Scientist: The target is a YceI family protein from Cytophagales: MTIIFNYLFTQTRDGFITRVPVRIQAGGLLEKGINLDTFNLNGVDLHQWMGKSLDVDIEGGIYSISGLADQ

The starting antibody Fv is: VH: EVQLVQSGAEVKKPGESLKISCKGSGYNFTKIGIGWVRQMPGKGLEWMGDILPGPNIITYSEKFKVQVTISADKSISTAYLQWSSLKASDTAMYYCARNADPSEKNFVLGLEYWGQGTLVTVSS VL: DIVMTQTPLSLSVTPGQPASISCRSSQSLFDRDGINFLHWYLQKPGQSPQLLIYKGSNRASGVPDRFSGSGSGTDFTLKISRVEAEDVGVYYCSQTLQDPHTFGQGTKVEIK

This is the structural model for those sequences.
């Protein structure tokens, strides 16, 4: 399904905080409320996802993000 | 043709429960978030939280987290704000408002369409 | 929390004259991709708020071109080039960069 980045993450001065449990691509589970450094998280710069639709699979309350949704 | 229609004004006593509603139409209710905004008499606007109804993602302002419950019923395209025990300080106008459409190129969490408001009065 | 500070809190304007409202945030609202998570709303007397400006400078649908938004980072301005009677109400700036989303205190605009 498609979910906008800003429903899953909130920005901080130094990076992002998860609003729900997520997995970024093939990465490990990131619990709700985890602070993230935006540099090269599995080859992803999260700033490039801000305000954009993501391709997400939801299972067991975990939001698995595969990348940007098709434009 | 996007419309948000809220339930009618409420007059309540302290300690009573209340659930107010916001029915969305003219768009896909499950795809776009709805925020709740409080306006106390003579005061400004306060964001209380929001819900994305499809996956049921609910976010609260910490100020309101233990005071209200945000929910939605997708089958009738309706979002809810509810109190288990009202206080006189809950007297306010409550607005629901829809976020900008996420299918747009540059989505922002601005509140694009607003309901008419529900006045809640809590007095002894 | 990001604190939004509006100045002035009240403004009396002669019809046809310009008006300017300042909004300052306690943290930068500017994303490195050129997006300002700053929006302006007008609440006319007895009405629900309405979106005027989104992302700092973009007019919402149906908003007259006498309204303009400018600024970046921590300092934002809403300008009305020629105030009309229908522009009376309370203007709020708002940020959606971080939870909780926050509003300024409001600026009441009246006709003098």
């Amino acid at each position: 399904m498609t979910i906008i980045f800003n429903y899953l993450f909130t920005q901080t001065r130094d990076g992002f905080i998860t609003r729900v449990p997520v997995r970024i691509q093939a990465g490990g589970l990131l619990e709700k409320g985890i602070n993230l450094d935006t540099f090269n998280l599995n080859g992803v710069d999260l700033h490039q996802w801000m305000g954009k639709s993501l391709d997400v699979d939801i299972e067991g309350g975990i939001y698995s993000i595969s990348g940007l949704a098709d434009q | 043709e996007v419309q948000l229609v809220q339930s009618g004004a409420e007059v309540k006593k302290p300690g009573e429960s209340l659930k107010i509603s916001c029915k969305g139409s003219g768009y896909n209710f499950t795809k776009i978030g709805i925020g709740w905004v409080r306006q106390m008499p003579g005061k400004g606007l306060e964001w209380m939280g929001d819900i994305l109804p499809g996956p049921n993602i609910i976010t609260y302002s910490e100020k309101f987290k233990v005071q209200v419950t945000i929910s939605a019923d997708k089958s009738i395209s309706t979002a809810y704000l509810q109190w288990s025990s009202l206080k006189a300080s809950d007297t306010a106008m409550y607005y629901c408002a829809r976020n900008a459409d996420p299918s747009e190129k540059n989505f922002v969490l601005g509140l694009e369409y607003w309901g008419q408001g529900t006045l809640v009065t809590v007095s002894s | 929390d990001i604190v939004m500070t509006q100045t002035p809190l009240s403004l009396s304007v002669t019809p046809g004259q310009p008006a300017s409202i300042s909004c300052r945030s306690s943290q930068s609202l500017f994303d490195r991709d050129g997006i300002n998570f700053l929006h302006w709303y007008l609440q006319k007397p007895g009405q629900s708020p309405q979106l005027l400006i989104y992302k700092g400078s973009n007019r919402a649908s149906g908003v007259p071109d006498r309204f303009s938004g400018s600024g970046s980072g921590t300092d934002f301005t809403l300008k009305i080039s020629r105030v009309e009677a229908e522009d009376v109400g309370v203007y709020y700036c708002s940020q959606t960069l971080q939870d909780p989303h926050t509003f300024g205190q409001g600026t009441k605009v009246e006709i003098k």

Where do they meet?

Colleague: I number each chain sequentially, marking heavy-chain residues HC and light-chain residues LC; unmarked residues are the target's. The heavy-chain loops gather around helical Y7 and reach M1, I4, N6 and Y63. HC D50 and LC D99 form salt bridges with R19, while the light chain also meets Q11, D45, H47 and M50. All structures, gains, losses and neutral effects here are computational estimates, not measurements.

Scientist: Is HC G33→F with LC D31→V likely to hurt the interaction?

Colleague: Yes, the predicted loss is large. HC G33, in CDR-H1, hydrogen-bonds to Y7 through its backbone, while LC D31, in CDR-L1, only grazes Q11, H47 and M50. The variant has no reliable pose. A ring replacing glycine might crowd Y7, but neither swap can be blamed alone.

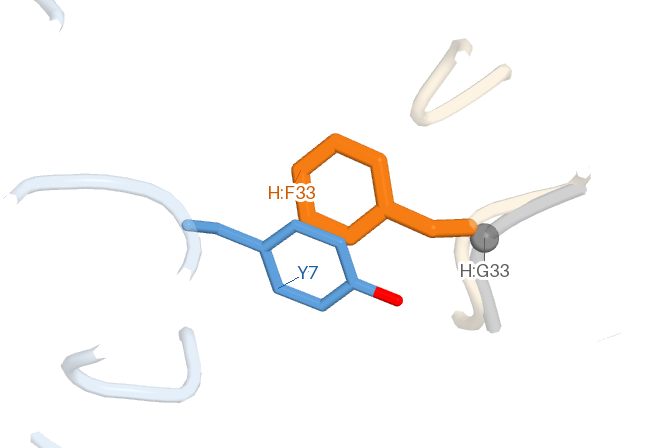
HC G33→F is overlaid on the earlier pose near Y7, with the old side chain gray, the new one orange and the target blue. In every panel, a dashed line is a polar contact in that particular model; a bond that most other predictions lack is treated as absent in the text.

Scientist: Is HC I57→F worse at binding than the baseline, our best design so far?

Colleague: Yes, it is predicted to be far worse. This CDR-H2 isoleucine rests against Y63. Phenylalanine is also hydrophobic, so its bulk or shape may be the problem, though its placement is uncertain.

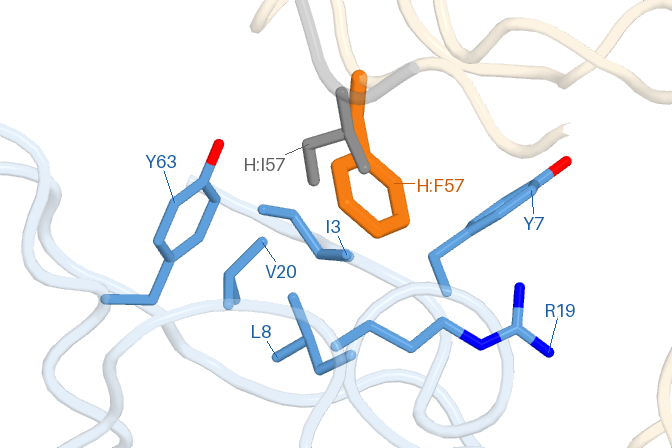
HC I57→F is shown with I3, Y7, L8, R19, V20 and Y63.

Scientist: What is the net effect of HC F107→I?

Colleague: Essentially none is predicted. This CDR-H3 position loses its contact with I4, while HC P55 gains a backbone hydrogen bond to Y63, which may compensate. The baseline keeps phenylalanine.

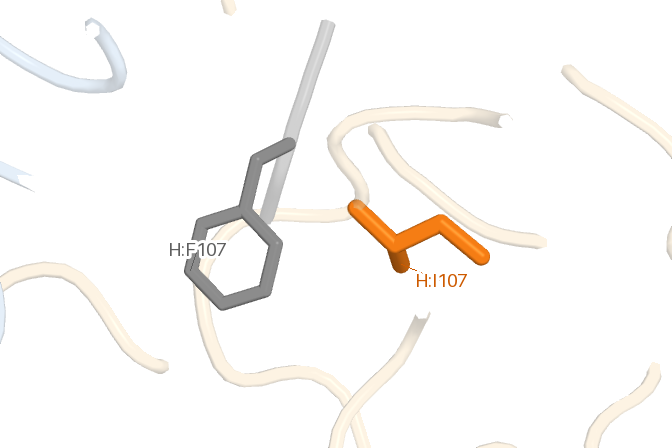
HC F107→I is shown with the old binder overlaid on the new pose.

Scientist: Does LC D99→E weaken or strengthen the grip?

Colleague: It weakens the predicted grip. The CDR-L3 aspartate pairs with R19, and glutamate yields no dependable pose. The charge is unchanged, so the extra methylene may misalign the salt bridge.

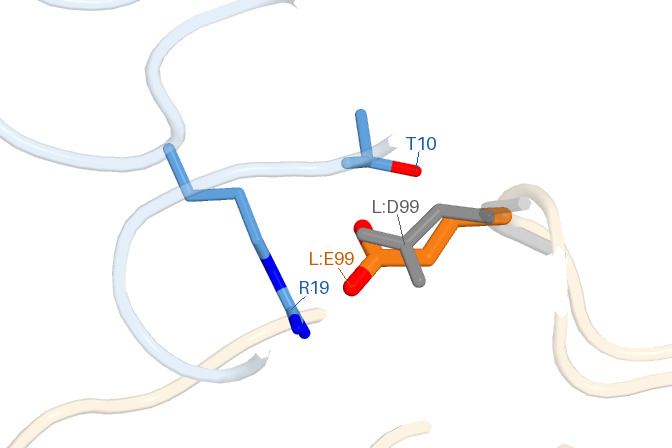
LC D99→E is overlaid on the earlier pose beside T10 and R19.

Scientist: Does LC Q98→L make a weaker binder?

Colleague: Yes, a weaker one is expected. This CDR-L3 glutamine only brushes T10, Q11 and T12, and the variant cannot be placed confidently, so contacts explain little. Leucine may suit that polar stretch poorly.

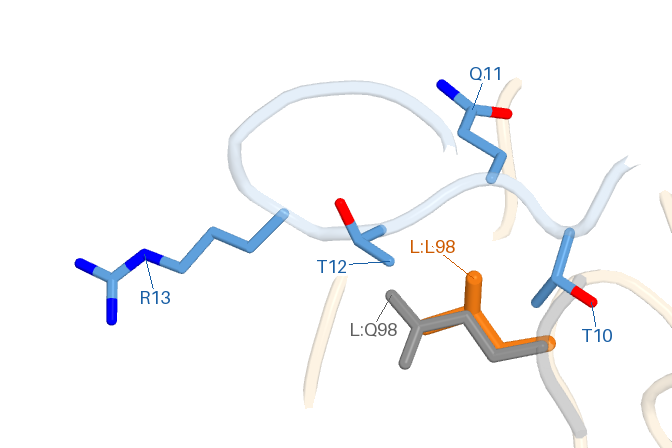
LC Q98→L is shown with T10, Q11, T12 and R13.

Scientist: Is LC Q27→F likely to hurt?

Colleague: No, predicted binding stays about the same. The CDR-L1 glutamine has no lasting target contact, whereas phenylalanine lies against R13. Aromatic rings can pair well with arginine, but this contact brings no clear benefit, and the starting design remains the baseline.

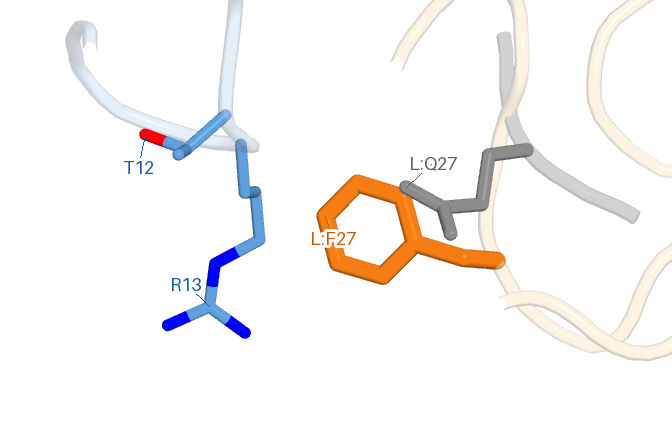
LC Q27→F is shown with T12 and R13.

Scientist: Is the LC D33→N variant worse than the baseline?

Colleague: No, it is predicted to be far better, and it becomes the baseline. The CDR-L1 aspartate hardly reaches H47 and Q48, while asparagine hydrogen-bonds to the H47 backbone. An amide can donate to a backbone carbonyl, which a carboxylate cannot, and is easier to take out of water; both may help. Elsewhere, HC P55 gains a backbone hydrogen bond to Y63, and HC T59 loses its hydrogen bond to R19.

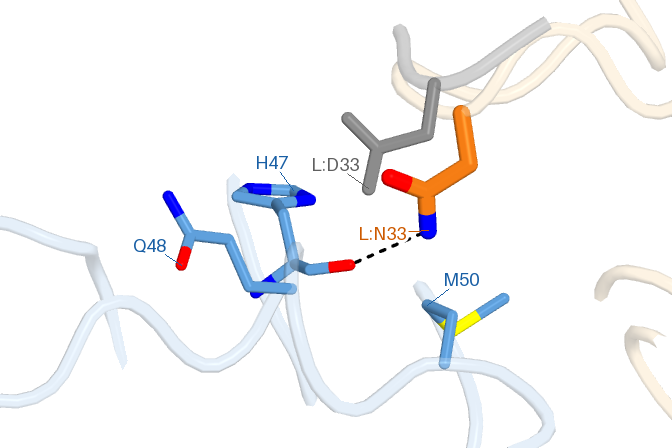
LC D33→N is shown with H47, Q48 and M50.

Scientist: What is the net effect of HC F107→N with LC R32→L?

Colleague: A large computed loss. In this baseline, HC F107 contacts I4, Y7 and G51 and shares a backbone hydrogen bond with G51; asparagine holds none of these. In CDR-L1, leucine keeps LC R32's contact with H47 but loses its salt bridge to D45. New hydrogen bonds elsewhere, to R19 and Q48, do not make up for it. Lost aromatic packing is a plausible cause, though the swaps are not separated.

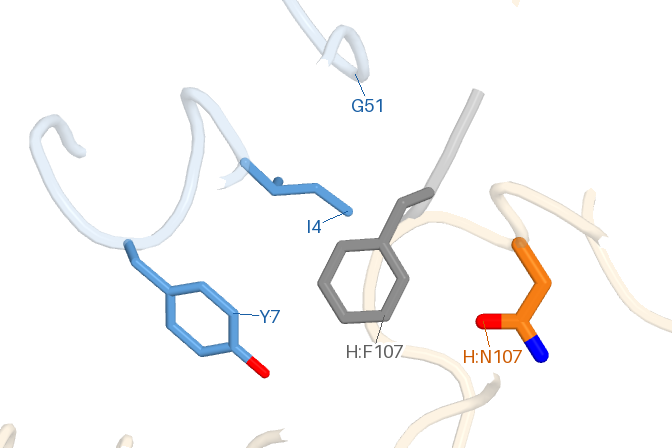
HC F107→N is shown with I4, Y7 and G51.

Scientist: Does LC R32→K weaken or strengthen the grip?

Colleague: Neither, by prediction, so arginine stays. Lysine still leans on H47 but lacks the D45 salt bridge, suggesting that this bridge contributes little.

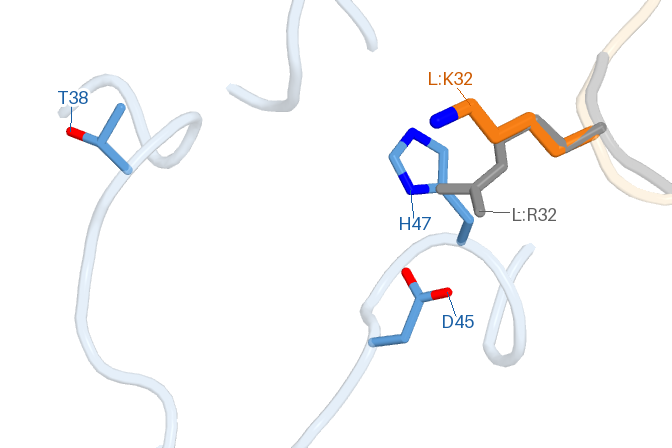
LC R32→K is shown with T38, D45 and H47.

Scientist: Does LC L97→Y make a weaker binder?

Colleague: It is predicted to be stronger, in fact, and joins the baseline. The CDR-L3 leucine simply rests on Q11. Tyrosine keeps that contact and adds a backbone-to-backbone hydrogen bond with Q11 and a hydrogen bond to the T12 backbone. LC F37 also comes against Q11. A ring with a polar tip seems to suit this stretch, offering both packing and hydrogen bonding.

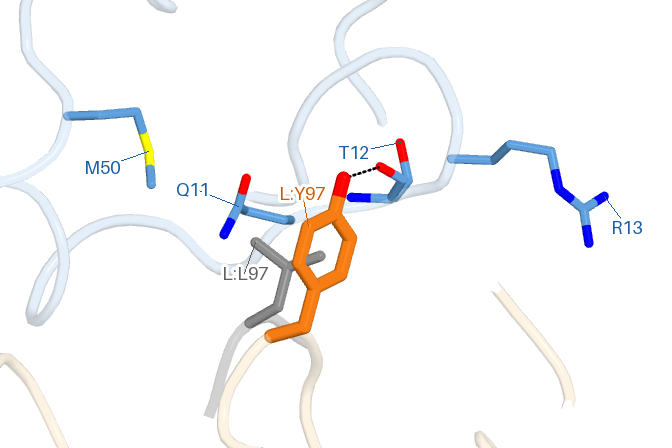
LC L97→Y is shown with Q11, T12, R13 and M50.

Scientist: Is HC L109→F with LC H101→Y likely to hurt?

Colleague: Yes, predicted binding falls. In CDR-H3, phenylalanine contacts N6 and Y7 as leucine does. In CDR-L3, tyrosine hydrogen-bonds to R19, which histidine only skims, but the HC D50 salt bridge to R19 disappears. That may be a poor trade, though either swap could be responsible.

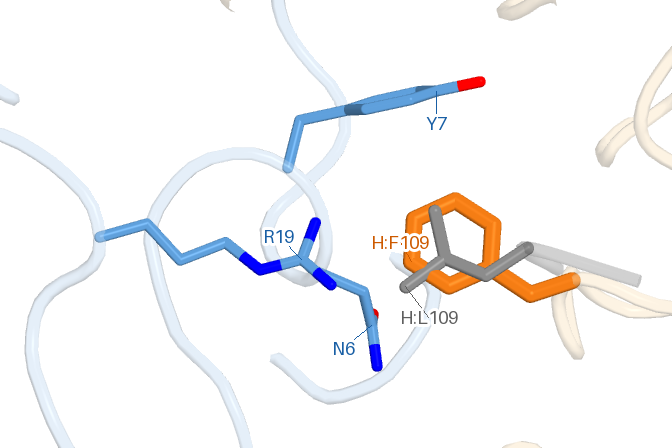
HC L109→F is shown with N6, Y7 and R19.

Scientist: Is the variant with LC F30→L and LC F37→V worse than the baseline?

Colleague: No, it is modelled as better, and both CDR-L1 swaps carry forward. LC position 30 has no stable target contact either way, and valine gives up LC F37's contacts with Q11 and M50. Meanwhile LC D31 settles against M50, and LC N33 shifts its hydrogen bond from the H47 backbone to that of M50. Smaller side chains may let the loop sit better, but neither swap earns the credit alone.

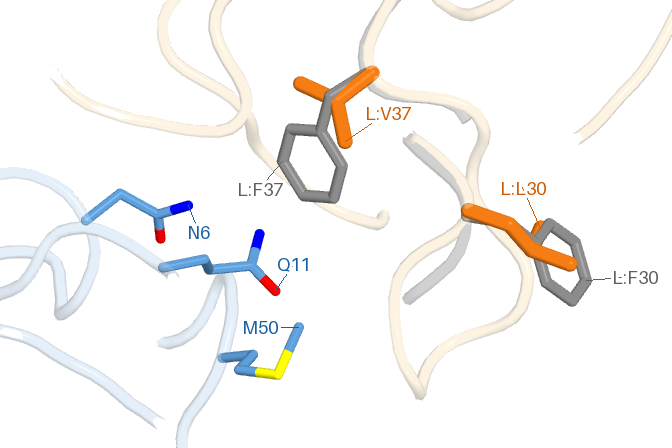
LC F37→V and LC F30→L are shown with N6, Q11 and M50.

Scientist: What is the net effect of HC L109→G?

Colleague: A net loss in predicted binding. Leucine fits against N6 and Y7, and glycine has no side chain to maintain that packing. It may also loosen CDR-H3.

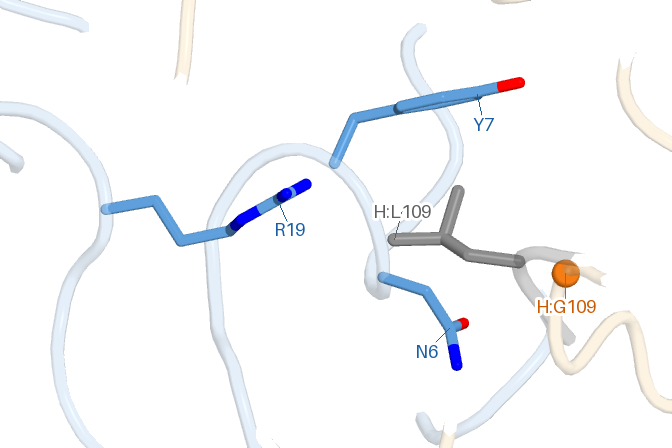
HC L109→G is shown with N6, Y7 and R19.

Scientist: Does HC I32→A weaken or strengthen the grip?

Colleague: The modelled grip is essentially unchanged, and the baseline stands. Either residue at this CDR-H1 position only grazes Y7, so trimming the side chain seems to remove little from the interface.

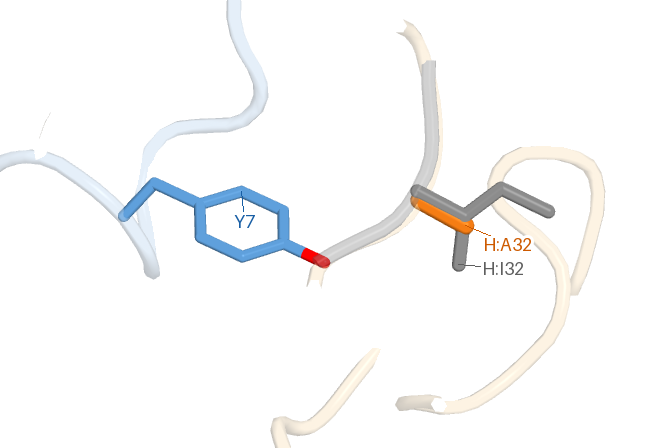
HC I32→A is shown with Y7.

Scientist: Does HC P55→I with HC L109→I make a weaker binder?

Colleague: Yes, much weaker in the prediction. HC P55, in CDR-H2, contacts M1 and I3, and its backbone hydrogen-bonds to Y63. Isoleucine keeps the packing and adds I58, but loses that bond. HC I109 still meets N6 and Y7. Proline may hold its loop in a useful shape, although altered branching at HC position 109 could also matter.

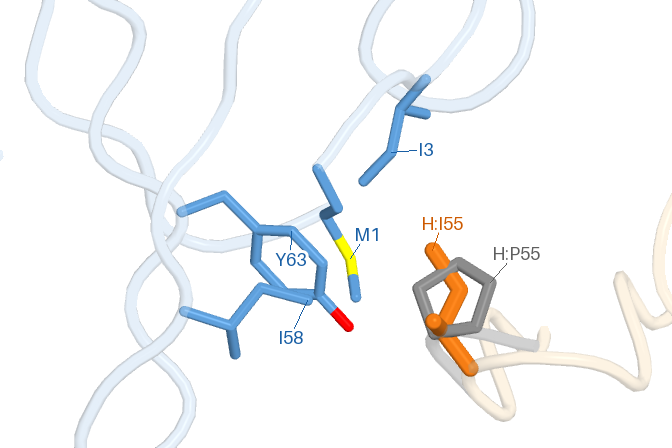
HC P55→I is shown with M1, I3, I58 and Y63.

Scientist: Is HC T59→W likely to hurt?

Colleague: Yes, it is expected to. The CDR-H2 threonine sits against R19, and tryptophan reaches K32 as well. However, HC N99 loses its hydrogen bond to Y7, and LC Y97 its backbone bond with Q11. The bulky ring may shift the binder enough to disturb them.

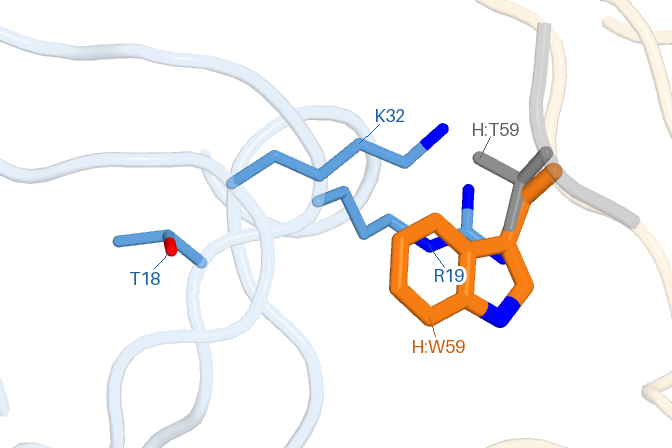
HC T59→W is shown with T18, R19 and K32.

Scientist: Is the LC D31→N variant worse than the baseline?

Colleague: No, their predicted binding is comparable, so aspartate stays. Both residues lie against M50, suggesting that charge matters little here. The HC N99 hydrogen bond to Y7 disappears without an evident penalty.

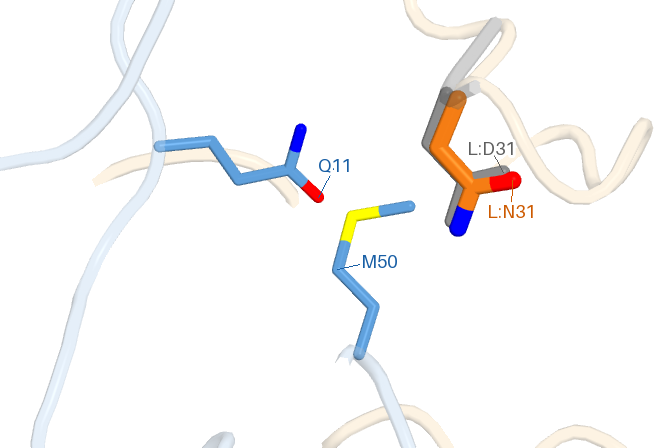
LC D31→N is shown with Q11 and M50.

Scientist: What is the net effect of LC R32→H?

Colleague: No net effect is predicted, and the swap is not kept. In this baseline arginine contacts only H47, while histidine touches M50 too. That may offset the loss of hydrogen bonds from HC N99 to Y7 and from the HC F107 backbone to N6.

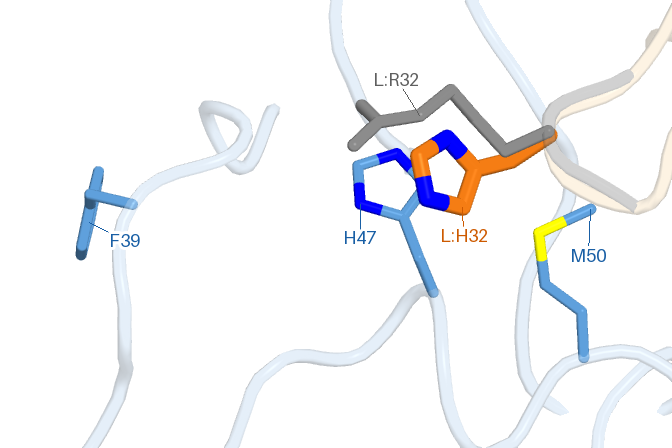
LC R32→H is shown with F39, H47 and M50.

Scientist: Which design ranks best overall?

Colleague: The one carrying LC F30→L, LC D33→N, LC F37→V and LC L97→Y. It is predicted to bind far better than the start, with a confidently modelled interface. Its sequence is: VH: EVQLVQSGAEVKKPGESLKISCKGSGYNFTKIGIGWVRQMPGKGLEWMGDILPGPNIITYSEKFKVQVTISADKSISTAYLQWSSLKASDTAMYYCARNADPSEKNFVLGLEYWGQGTLVTVSS VL: DIVMTQTPLSLSVTPGQPASISCRSSQSLLDRNGINVLHWYLQKPGQSPQLLIYKGSNRASGVPDRFSGSGSGTDFTLKISRVEAEDVGVYYCSQTYQDPHTFGQGTKVEIK

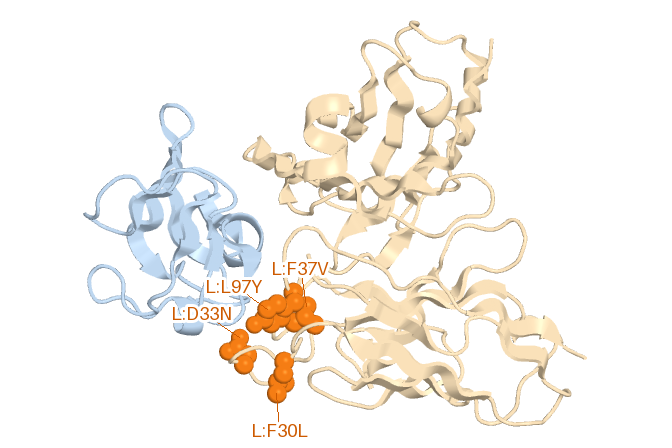
The whole final complex shows the target in pale blue, the binder in pale orange and side chains that differ from the start as orange spheres.

Scientist: What does this target want from a binder?

Colleague: The predictions favor hydrophobic packing around I4, N6 and Y7, supplied by HC L52, HC F107 and HC L109, with HC G33 and HC N99 hydrogen-bonding to Y7. HC P55 and HC I57 cover the patch around I3 and Y63. At R19, they favor keeping the short acidic side chains of HC D50 and LC D99.

On the light chain, they favor hydrogen bonds to the target's backbone: a neutral amide at LC position 33 near H47 and M50, and LC Y97 and LC Q98 along Q11 and T12. Smaller hydrophobic residues at LC positions 30 and 37 are favored as a pair, while LC position 32 tolerates arginine, lysine or histidine.

They argue against large rings at HC positions 57 and 59, removing the HC L109 side chain, lengthening LC D99 or putting leucine at LC position 98. Replacing HC G33 or HC P55, or making HC F107 polar, also looks risky, though that evidence comes only from paired swaps.